Designing a minibinder against an Erysipelotrichaceae RNA polymerase sigma subunit

The chemical problem at this site is that greasy and charged side chains sit close together. The target, a sigma subunit of RNA polymerase from Erysipelotrichaceae, presents helices on which leucine, valine and aromatic residues lie among carboxylates and lysines. A binder has to cover the nonpolar surface without stranding those charges away from water or a partner. All structures and binding changes here are a computational model's predictions, not experimental observations.

Target sequence (possibly a single domain): MDLEEMYEQHARQVYLYLLSLSHDAALSEDLTQETFLKASVKIRGFRHESTLSSWLCTIARNQYFDFCRGKKRDPAGDGSLVLQGMDDPRDLRVFACLHKLPEPYREIVWLRVYGLLSFAEIAEIFCRSESWSRVMYHRGRCRLRELWEREWEEDCHD

Starting binder, 94 residues: MSRERRRRFFFRLLRVFLELVEEYGMSEEEADRVAKLVARIASRALRRRYSEDEALSLARRYGKRFIRAYRRNPGIRRVVVRYRGKILVEVDFE

Structure prediction before any mutation:
Amino acid sequence: MDLEEMYEQHARQVYLYLLSLSHDAALSEDLTQETFLKASVKIRGFRHESTLSSWLCTIARNQYFDFCRGKKRDPAGDGSLVLQGMDDPRDLRVFACLHKLPEPYREIVWLRVYGLLSFAEIAEIFCRSESWSRVMYHRGRCRLRELWEREWEEDCHD
Amino acid sequence: MSRERRRRFFFRLLRVFLELVEEYGMSEEEADRVAKLVARIASRALRRRYSEDEALSLARRYGKRFIRAYRRNPGIRRVVVRYRGKILVEVDFE
């Protein structure tokens, strides 16, 4: 497959195009990478109705405008997901802090973070409204943060 | 990072991404979302001076976690990835 050749031949052009839109070198590098990852799948449907360079720049332009739209989006909107791994030594402390949470906060935070359940699914388990599960999750996260910050200070964060 | 080092890193990232696409048999819609997520994870990890290996490992792990979660709940429109007590990326989807 010619993915490497596509990148070699067009990455600089895509980067410079994105730089002309963004005026931000770091963002332009990021969006160039995103563009070529998306192109690697989309190339299967490329119908050759335009030049490859034009097609790539169309994808790139769409990524730039998606980035601009994302800055305006409400972070607390429906469908938010938080992923947190246990690959960091501090993840073991998060697990320990979870055991110190009072119910129902412990179960709700666990179901959301590790069980990956939606707020609607959590609400169904507890026979409550979706809004209730969002509030309880928020409160549980606040309580977890307090526990985490206390243990963090004990580790001499200075 | 030099231009040559950035190019080599991109091909390593592309390999991780394509392996995920194949492993999960991703639709184009799914692959679009995963591409956005893994690209941003990799870029942010490198900016925080994590090694290239760690950046790729994070991209792979959270790419896997995301596609599994997305298939369970296609209504997901925003992902926040936390690593070492800090937000690594915040990614919005359509």
């Amino acid at each position: 497959m010619d993915l490497e050749e596509m990148y070699e031949q067009h990455a600089r052009q895509v980067y410079l195009y994105l730089l002309s839109l963004s005026h931000d070198a770091a963002l332009s590098e990021d969006l160039t990478q995103e563009t070529f990852l998306k192109a690697s799948v989309k190339i299967r449907g490329f119908r050759h109705e335009s030049t490859l360079s034009s097609w790539l720049c169309t994808i790139a332009r769409n990524q730039y405008f998606d980035f601009c739209r994302g800055k305006k989006r409400d972070p607390a909107g429906d469908g938010s997901l938080v992923l947190q791994g246990m690959d960091d030594p501090r993840d073991l402390r998060v697990f320990a802090c979870l055991h110190k949470l009072p119910e129902p906060y412990r179960e709700i935070v666990w179901l959301r973070v590790y069980g990956l359940l939606s707020f609607a699914e959590i609400a169904e388990i507890f026979c409550r409204s979706e809004s209730w599960s969002r509030v309880m999750y928020h409160r549980g996260r606040c309580r977890l943060r307090e526990l985490w910050e206390r243990e963090w200070e004990e580790d001499c964060h200075d | 990072m030099s231009r040559e080092r950035r190019r080599r890193f991109f091909f390593r990232l592309l390999r991780v991404f394509l392996e995920l696409v194949e492993e999960y048999g991703m639709s184009e819609e799914e692959a679009d979302r995963v591409a956005k997520l893994v690209a941003r994870i990799a870029s942010r990890a490198l900016r925080r001076r994590y090694s290239e290996d760690e950046a790729l490992s994070l991209a792979r792990r959270y790419g896997k976690r995301f596609i599994r979660a997305y298939r369970r709940n296609p209504g997901i429109r925003r992902v926040v990835v936390r690593y070492r007590g800090k937000i690594l990326v915040e990614v919005d989807f359509e």

Helices 1 and 2 of the binder lie against the target's helices, while helix 3 and strand 1 meet the stretch around target L81 and L83. Mutations always refer to the binder. Each variant is made from and compared with the working design, meaning the best one so far.

1. F10E and L18T, both in helix 1, are predicted to impair binding. The model cannot place this variant confidently. F10 normally nestles among target Y7, Q33, F36 and L37, whereas L18 only grazes the target. Trading an aromatic ring for a carboxylate in that largely nonpolar patch is the likelier cause, though the two mutations are not separated.

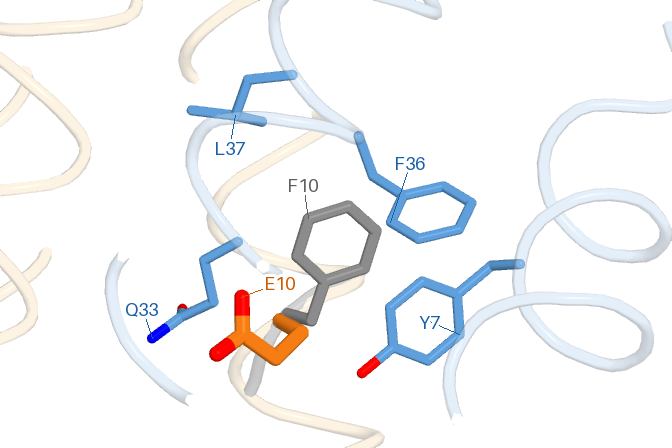
F10E laid onto the earlier pose near target Y7, Q33, F36 and L37, with the old side chain gray, the new one orange and target residues blue. Here and below, any dashes link polar atoms that lie close in one sampled model; the text goes by what most predictions agree on, which may be fewer bonds.

2. R7K (helix 1), S43G (helix 2) and R68E (helix 3) together are expected to enhance affinity. Lysine keeps the salt bridges to target E4 and E8 and still lies against Y7. Glycine gives up hydrogen bonds to target D30 and Q33, and position 68 has no lasting contact either way. Elsewhere, binder R3 gains a bridge to target E8, while binder R40 loses one to E34. No single cause stands out, and all three mutations enter the working design.

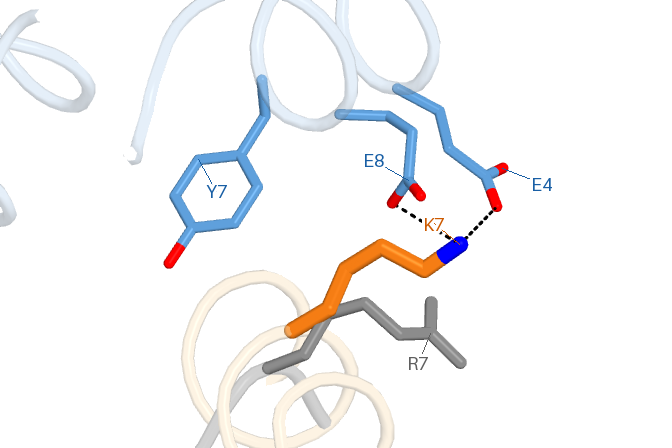
R7K with target E4, Y7 and E8.

3. Predicted affinity is lower with L13F in helix 1 and G85L in a loop. The phenylalanine keeps leucine's contact with target L37 and also reaches Q33, while position 85 stays off the interface. Two salt bridges disappear, binder R3 to target E8 and binder K7 to target E4, so the larger ring may disturb how helix 1 sits.

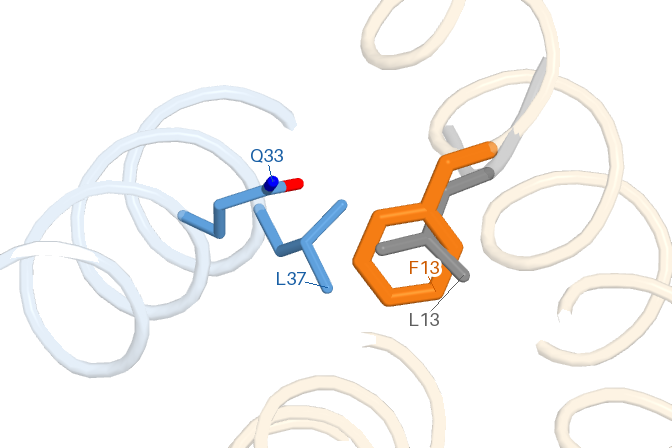
L13F with target Q33 and L37.

4. A35Q in helix 2 with D92N in strand 2 ranks far lower, and no reliable complex emerges. Binder A35 fits against target L37 and K38, and D92 rests on target G70. Asparagine is about the size of aspartate, but glutamine is much longer than alanine, which makes crowding at position 35 a plausible explanation.

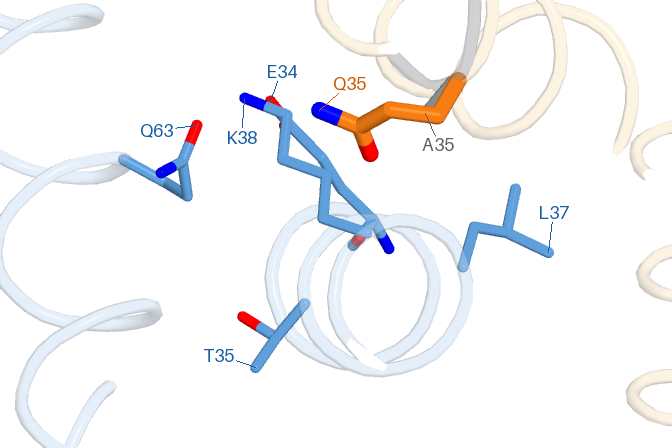
A35Q laid onto the earlier pose, with target E34, T35, L37, K38 and Q63.

5. The combination of F11Y (helix 1), K36R (helix 2), Y62G and A69R (both helix 3) is predicted to impair binding. Tyrosine adds a hydrogen bond to the backbone of target E4 but loses contact with L3. Arginine 36 forms bridges to target E34 and D66, though it approaches the positive K38. Glycine 62 gives up target L83, and arginine 69 finds no steady partner. The binder shifts, and its K7 loses target E4. The new polar contacts apparently do not offset the other changes.

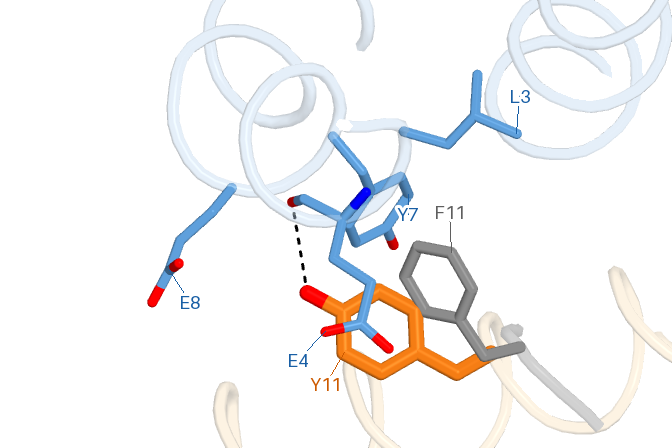
F11Y with target L3, E4, Y7 and E8.

6. R77Q in a loop and R82K in strand 1 leave predicted affinity essentially unchanged. Both positions keep their backbone hydrogen bonds, to target G79 and L83 respectively, and the lysine touches target V82 as well as Q84. Main-chain pairing does not require a particular side chain, which probably explains the tolerance. The working design stays as it is.

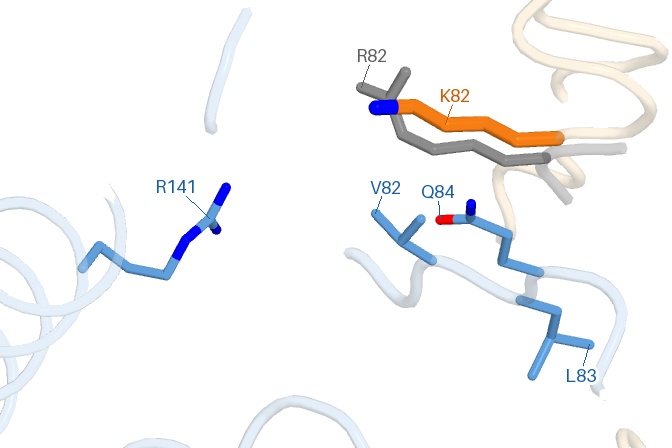
R82K with target V82, L83, Q84 and R141.

7. F17P (helix 1), K36F (helix 2), Y62N (helix 3) and R78N (strand 1) are expected to reduce affinity sharply. The variant's placement is uncertain. In the working design, F17 covers target L37 and V41, K36 lies along E34, Y62 touches L83, and R78 pairs with the target's backbone. Proline both removes a ring and tends to break a helix, so it is a strong suspect among the four.

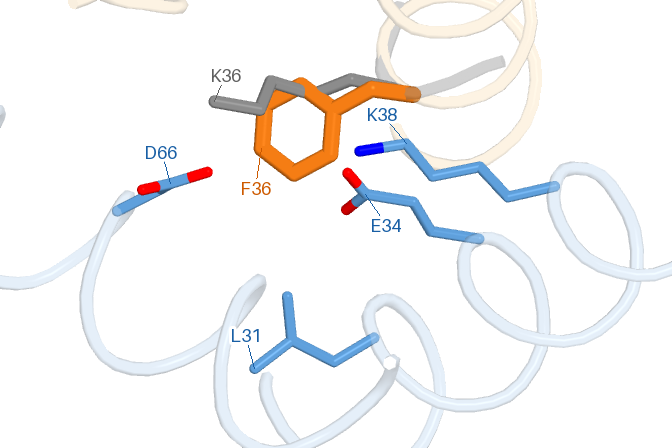
K36F laid onto the earlier pose, with target L31, E34, K38 and D66.

8. With R3E in helix 1 and K36V in helix 2, the design ranks lower. Reversing the charge at position 3 removes the bridge to target E8. Valine still touches target E34 but cannot complement its charge, and binder R40 takes up a bridge there. Both mutations withdraw positive charge from acidic surroundings, a reasonable explanation for the result.

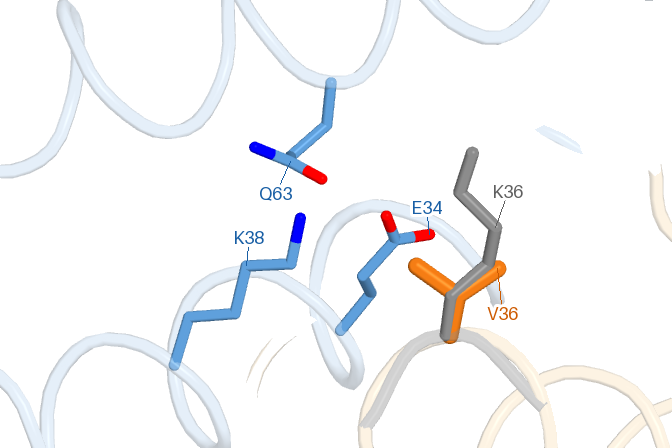
K36V with the old binder laid onto the new pose, showing target E34, K38 and Q63.

9. A35Y in helix 2, plus V80W and R82L in strand 1, gives much lower predicted affinity. No trustworthy binding geometry is found. Positions 80 and 82 had paired with the backbone of target L81 and L83, and tryptophan may fit poorly there. As in variant 4, a large side chain also replaces the alanine beside target L37 and K38, again suggesting limited room.

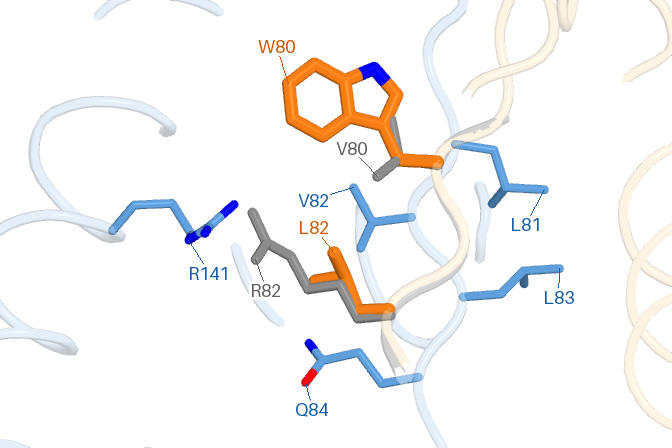
R82L and V80W laid onto the earlier pose, with target L81, V82, L83, Q84 and R141.

10. L13Y (helix 1), R47H (helix 2), R77D (loop) and V80M (strand 1) are predicted to impair binding severely. The model settles on no dependable pose. Histidine is shorter than arginine and mostly neutral, so it would struggle to keep the bridge to target D30. Tyrosine adds bulk beside target L37, and the other two mutations alter residues that pair with the target's backbone. The blame cannot be divided.

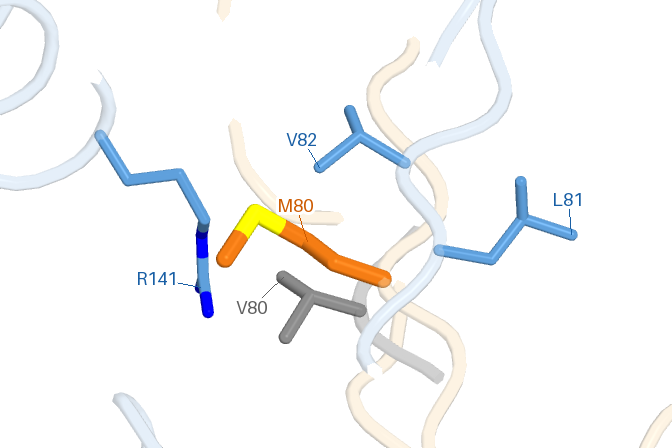
V80M with target L81, V82 and R141.

11. F17V in helix 1 and R65W in helix 3 rank far lower. With no credible docked structure, only the old contacts can guide us. Valine is hydrophobic, but probably too short to cover target L37 and V41 as phenylalanine does. Tryptophan could also be awkward where binder R65 rests on target L83.

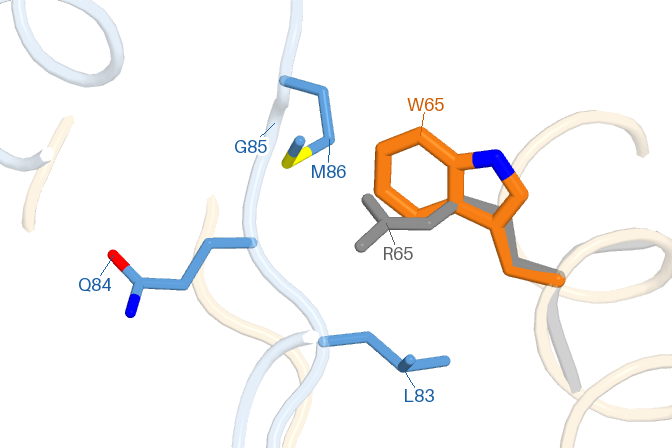
R65W laid onto the earlier pose, with target L83, Q84, G85 and M86.

12. R6W (helix 1), D32S (helix 2) and A69S (helix 3) are expected to reduce affinity. Tryptophan gains packing against target E29 and Q33, and serine 69 touches L81. Serine 32 hydrogen-bonds to target K38 but gives up aspartate's bridge to K42. Binder R3 also leaves target E8 and ends up near the positive target R12. The poorer charge pairing may outweigh the added packing.

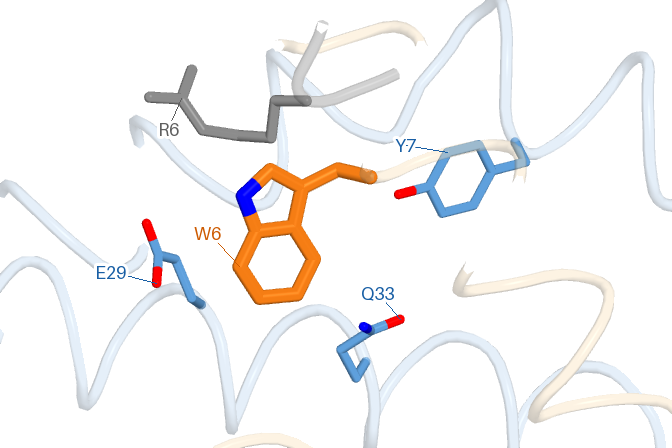
R6W with target Y7, E29 and Q33.

13. Predicted affinity is higher with D92I in strand 2 and E94Q at the C terminus. Isoleucine keeps the contact with target G70, and glutamine removes a negative charge that sat near target D66. Relief of that repulsion is a plausible contributor, although the mutations are not tested apart. Binder R40 gains contact with target F67, while binder R3 loses its bridge to E8, so that bridge seems dispensable. Both mutations are carried forward.

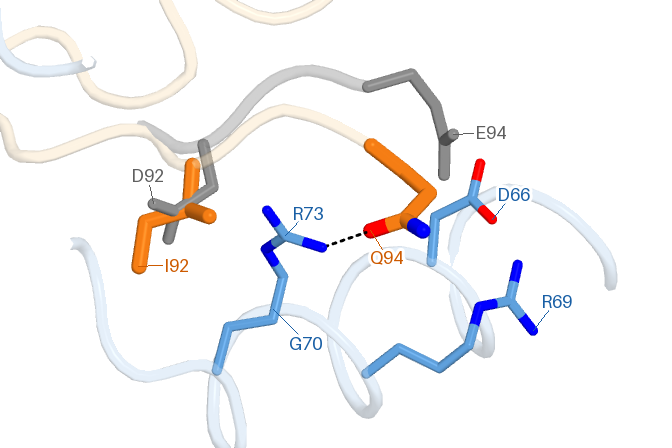
D92I and E94Q with target D66, R69, G70 and R73.

14. F11I and L18Q (helix 1), K36R (helix 2) and R78K (strand 1) are predicted to improve binding. Isoleucine retains only target E4 of the ring's three contacts, and position 18 remains peripheral. Arginine 36 keeps the bridge to target E34 and adds one to D66, plus a hydrogen bond to Q63. Lysine 78 gains a bridge to target D74. These charge pairs may account for the gain, but K36R was also in variant 5, so its company matters. All four join the working design.

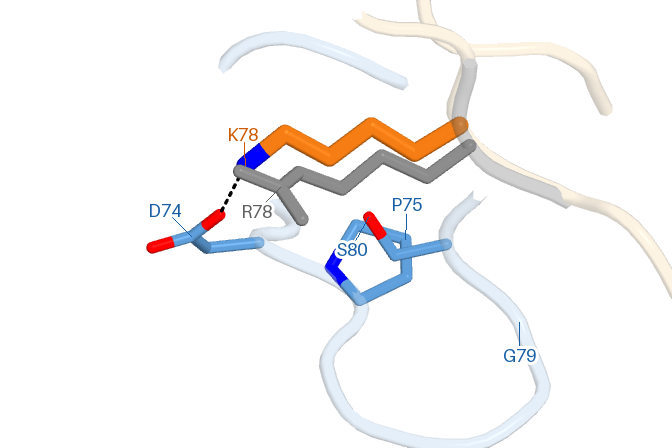
R78K with target D74, P75, G79 and S80.

15. R36Y and A39L, both in helix 2, are expected to reduce affinity greatly. The binder adopts a different pose, with tyrosine near target K72, R73 and D74 and the bridges from position 36 to target E34 and D66 gone. Leucine touches target L37 in addition to Q33 and E34. Lost charge pairing, extra bulk against the target helix, or both could drive the rearrangement.

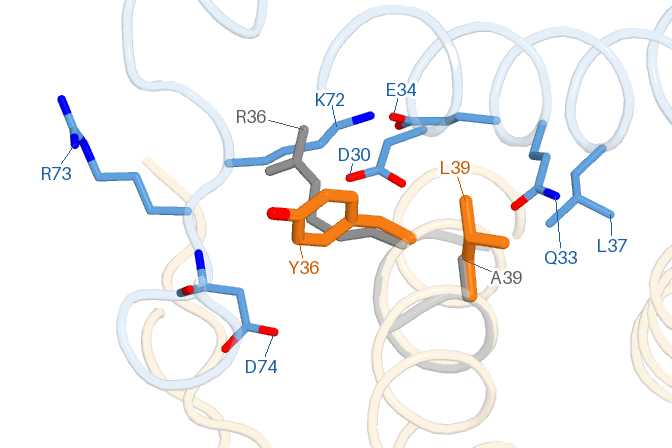
R36Y and A39L with the old binder laid onto the new pose, showing target D30, Q33, E34, L37, K72, R73 and D74.

16. Y62E alone, in helix 3, ranks higher. Tyrosine had packed on target L83 and hydrogen-bonded to the backbone of target G85, whereas glutamate makes no lasting contact. The pose shifts: binder R65 and A69 release target L83 and L81, while binder R3 and R40 regain bridges to target E8 and E34. The helices may now seat better, but simply removing tyrosine is no guarantee, since the variants with glycine or asparagine here ranked lower. Y62E is kept.

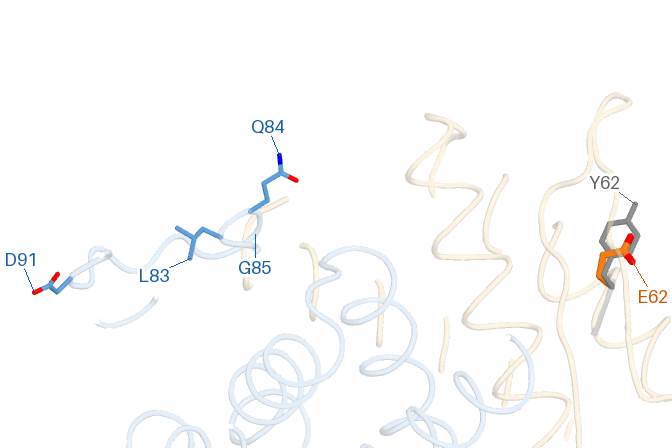
Y62E with target L83, Q84, G85 and binder-facing D91.

17. I11T, L14M and F17I in helix 1, with E28A in helix 2, give far lower predicted affinity. The complex can no longer be modelled with confidence. The helix 1 mutations alter residues touching target L3, E4, L37 and V41, and alanine cannot keep the bridge to target K42. Every variant that replaces F17 has fared very poorly, though always with other mutations present.

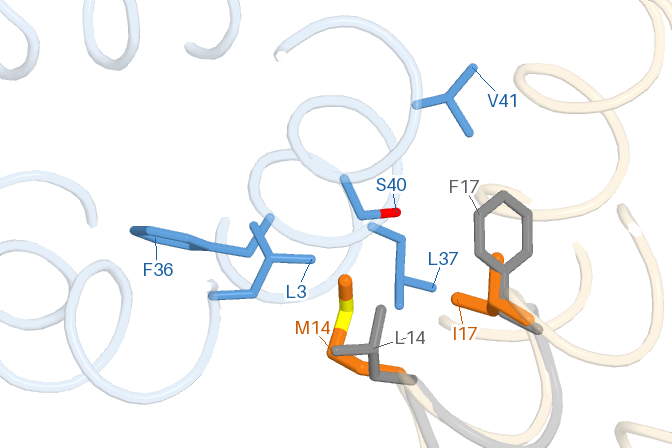
L14M and F17I laid onto the earlier pose, with target L3, F36, L37, S40 and V41.

The best design overall is variant 16, carrying R7K, F11I, L18Q, K36R, S43G, Y62E, R68E, R78K, D92I and E94Q. Its predicted binding is far better than the starting binder's, and its interface is modelled confidently.

Final binder: MSRERRKRFFIRLLRVFQELVEEYGMSEEEADRVARLVARIAGRALRRRYSEDEALSLARREGKRFIEAYRRNPGIRKVVVRYRGKILVEVIFQ

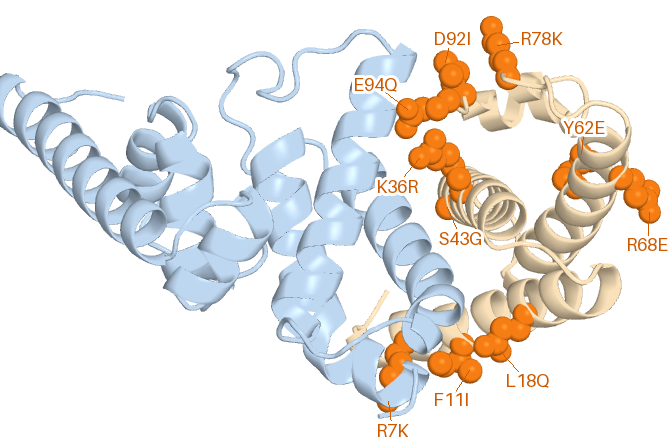
The final complex, with the target pale blue, the binder pale orange and side chains that differ from the start as orange spheres.

So what does this target want? The predictions favor a hydrophobic face on helix 1, with binder F10, L13, L14 and F17 surrounding target L37 and reaching L3, Y7, F36 and V41. Helix 2 completes it with small residues, A31, A35 and A39. Around that core they favor complementary charges: binder R3 and K7 toward target E4 and E8, binder R36, R40 and R47 toward target D30, E34 and D66, and binder E28 and D32 toward target K42. A neutral side chain at position 94 appears to suit the nearby target D66, and helix 3 need not pack on target L83.

The predictions argue against charge at position 10, loss of the ring at 17, extra bulk at 13, 35 or 39, and an uncharged residue at 36. Only Y62E was tested alone, so these preferences are inferences from groups of mutations.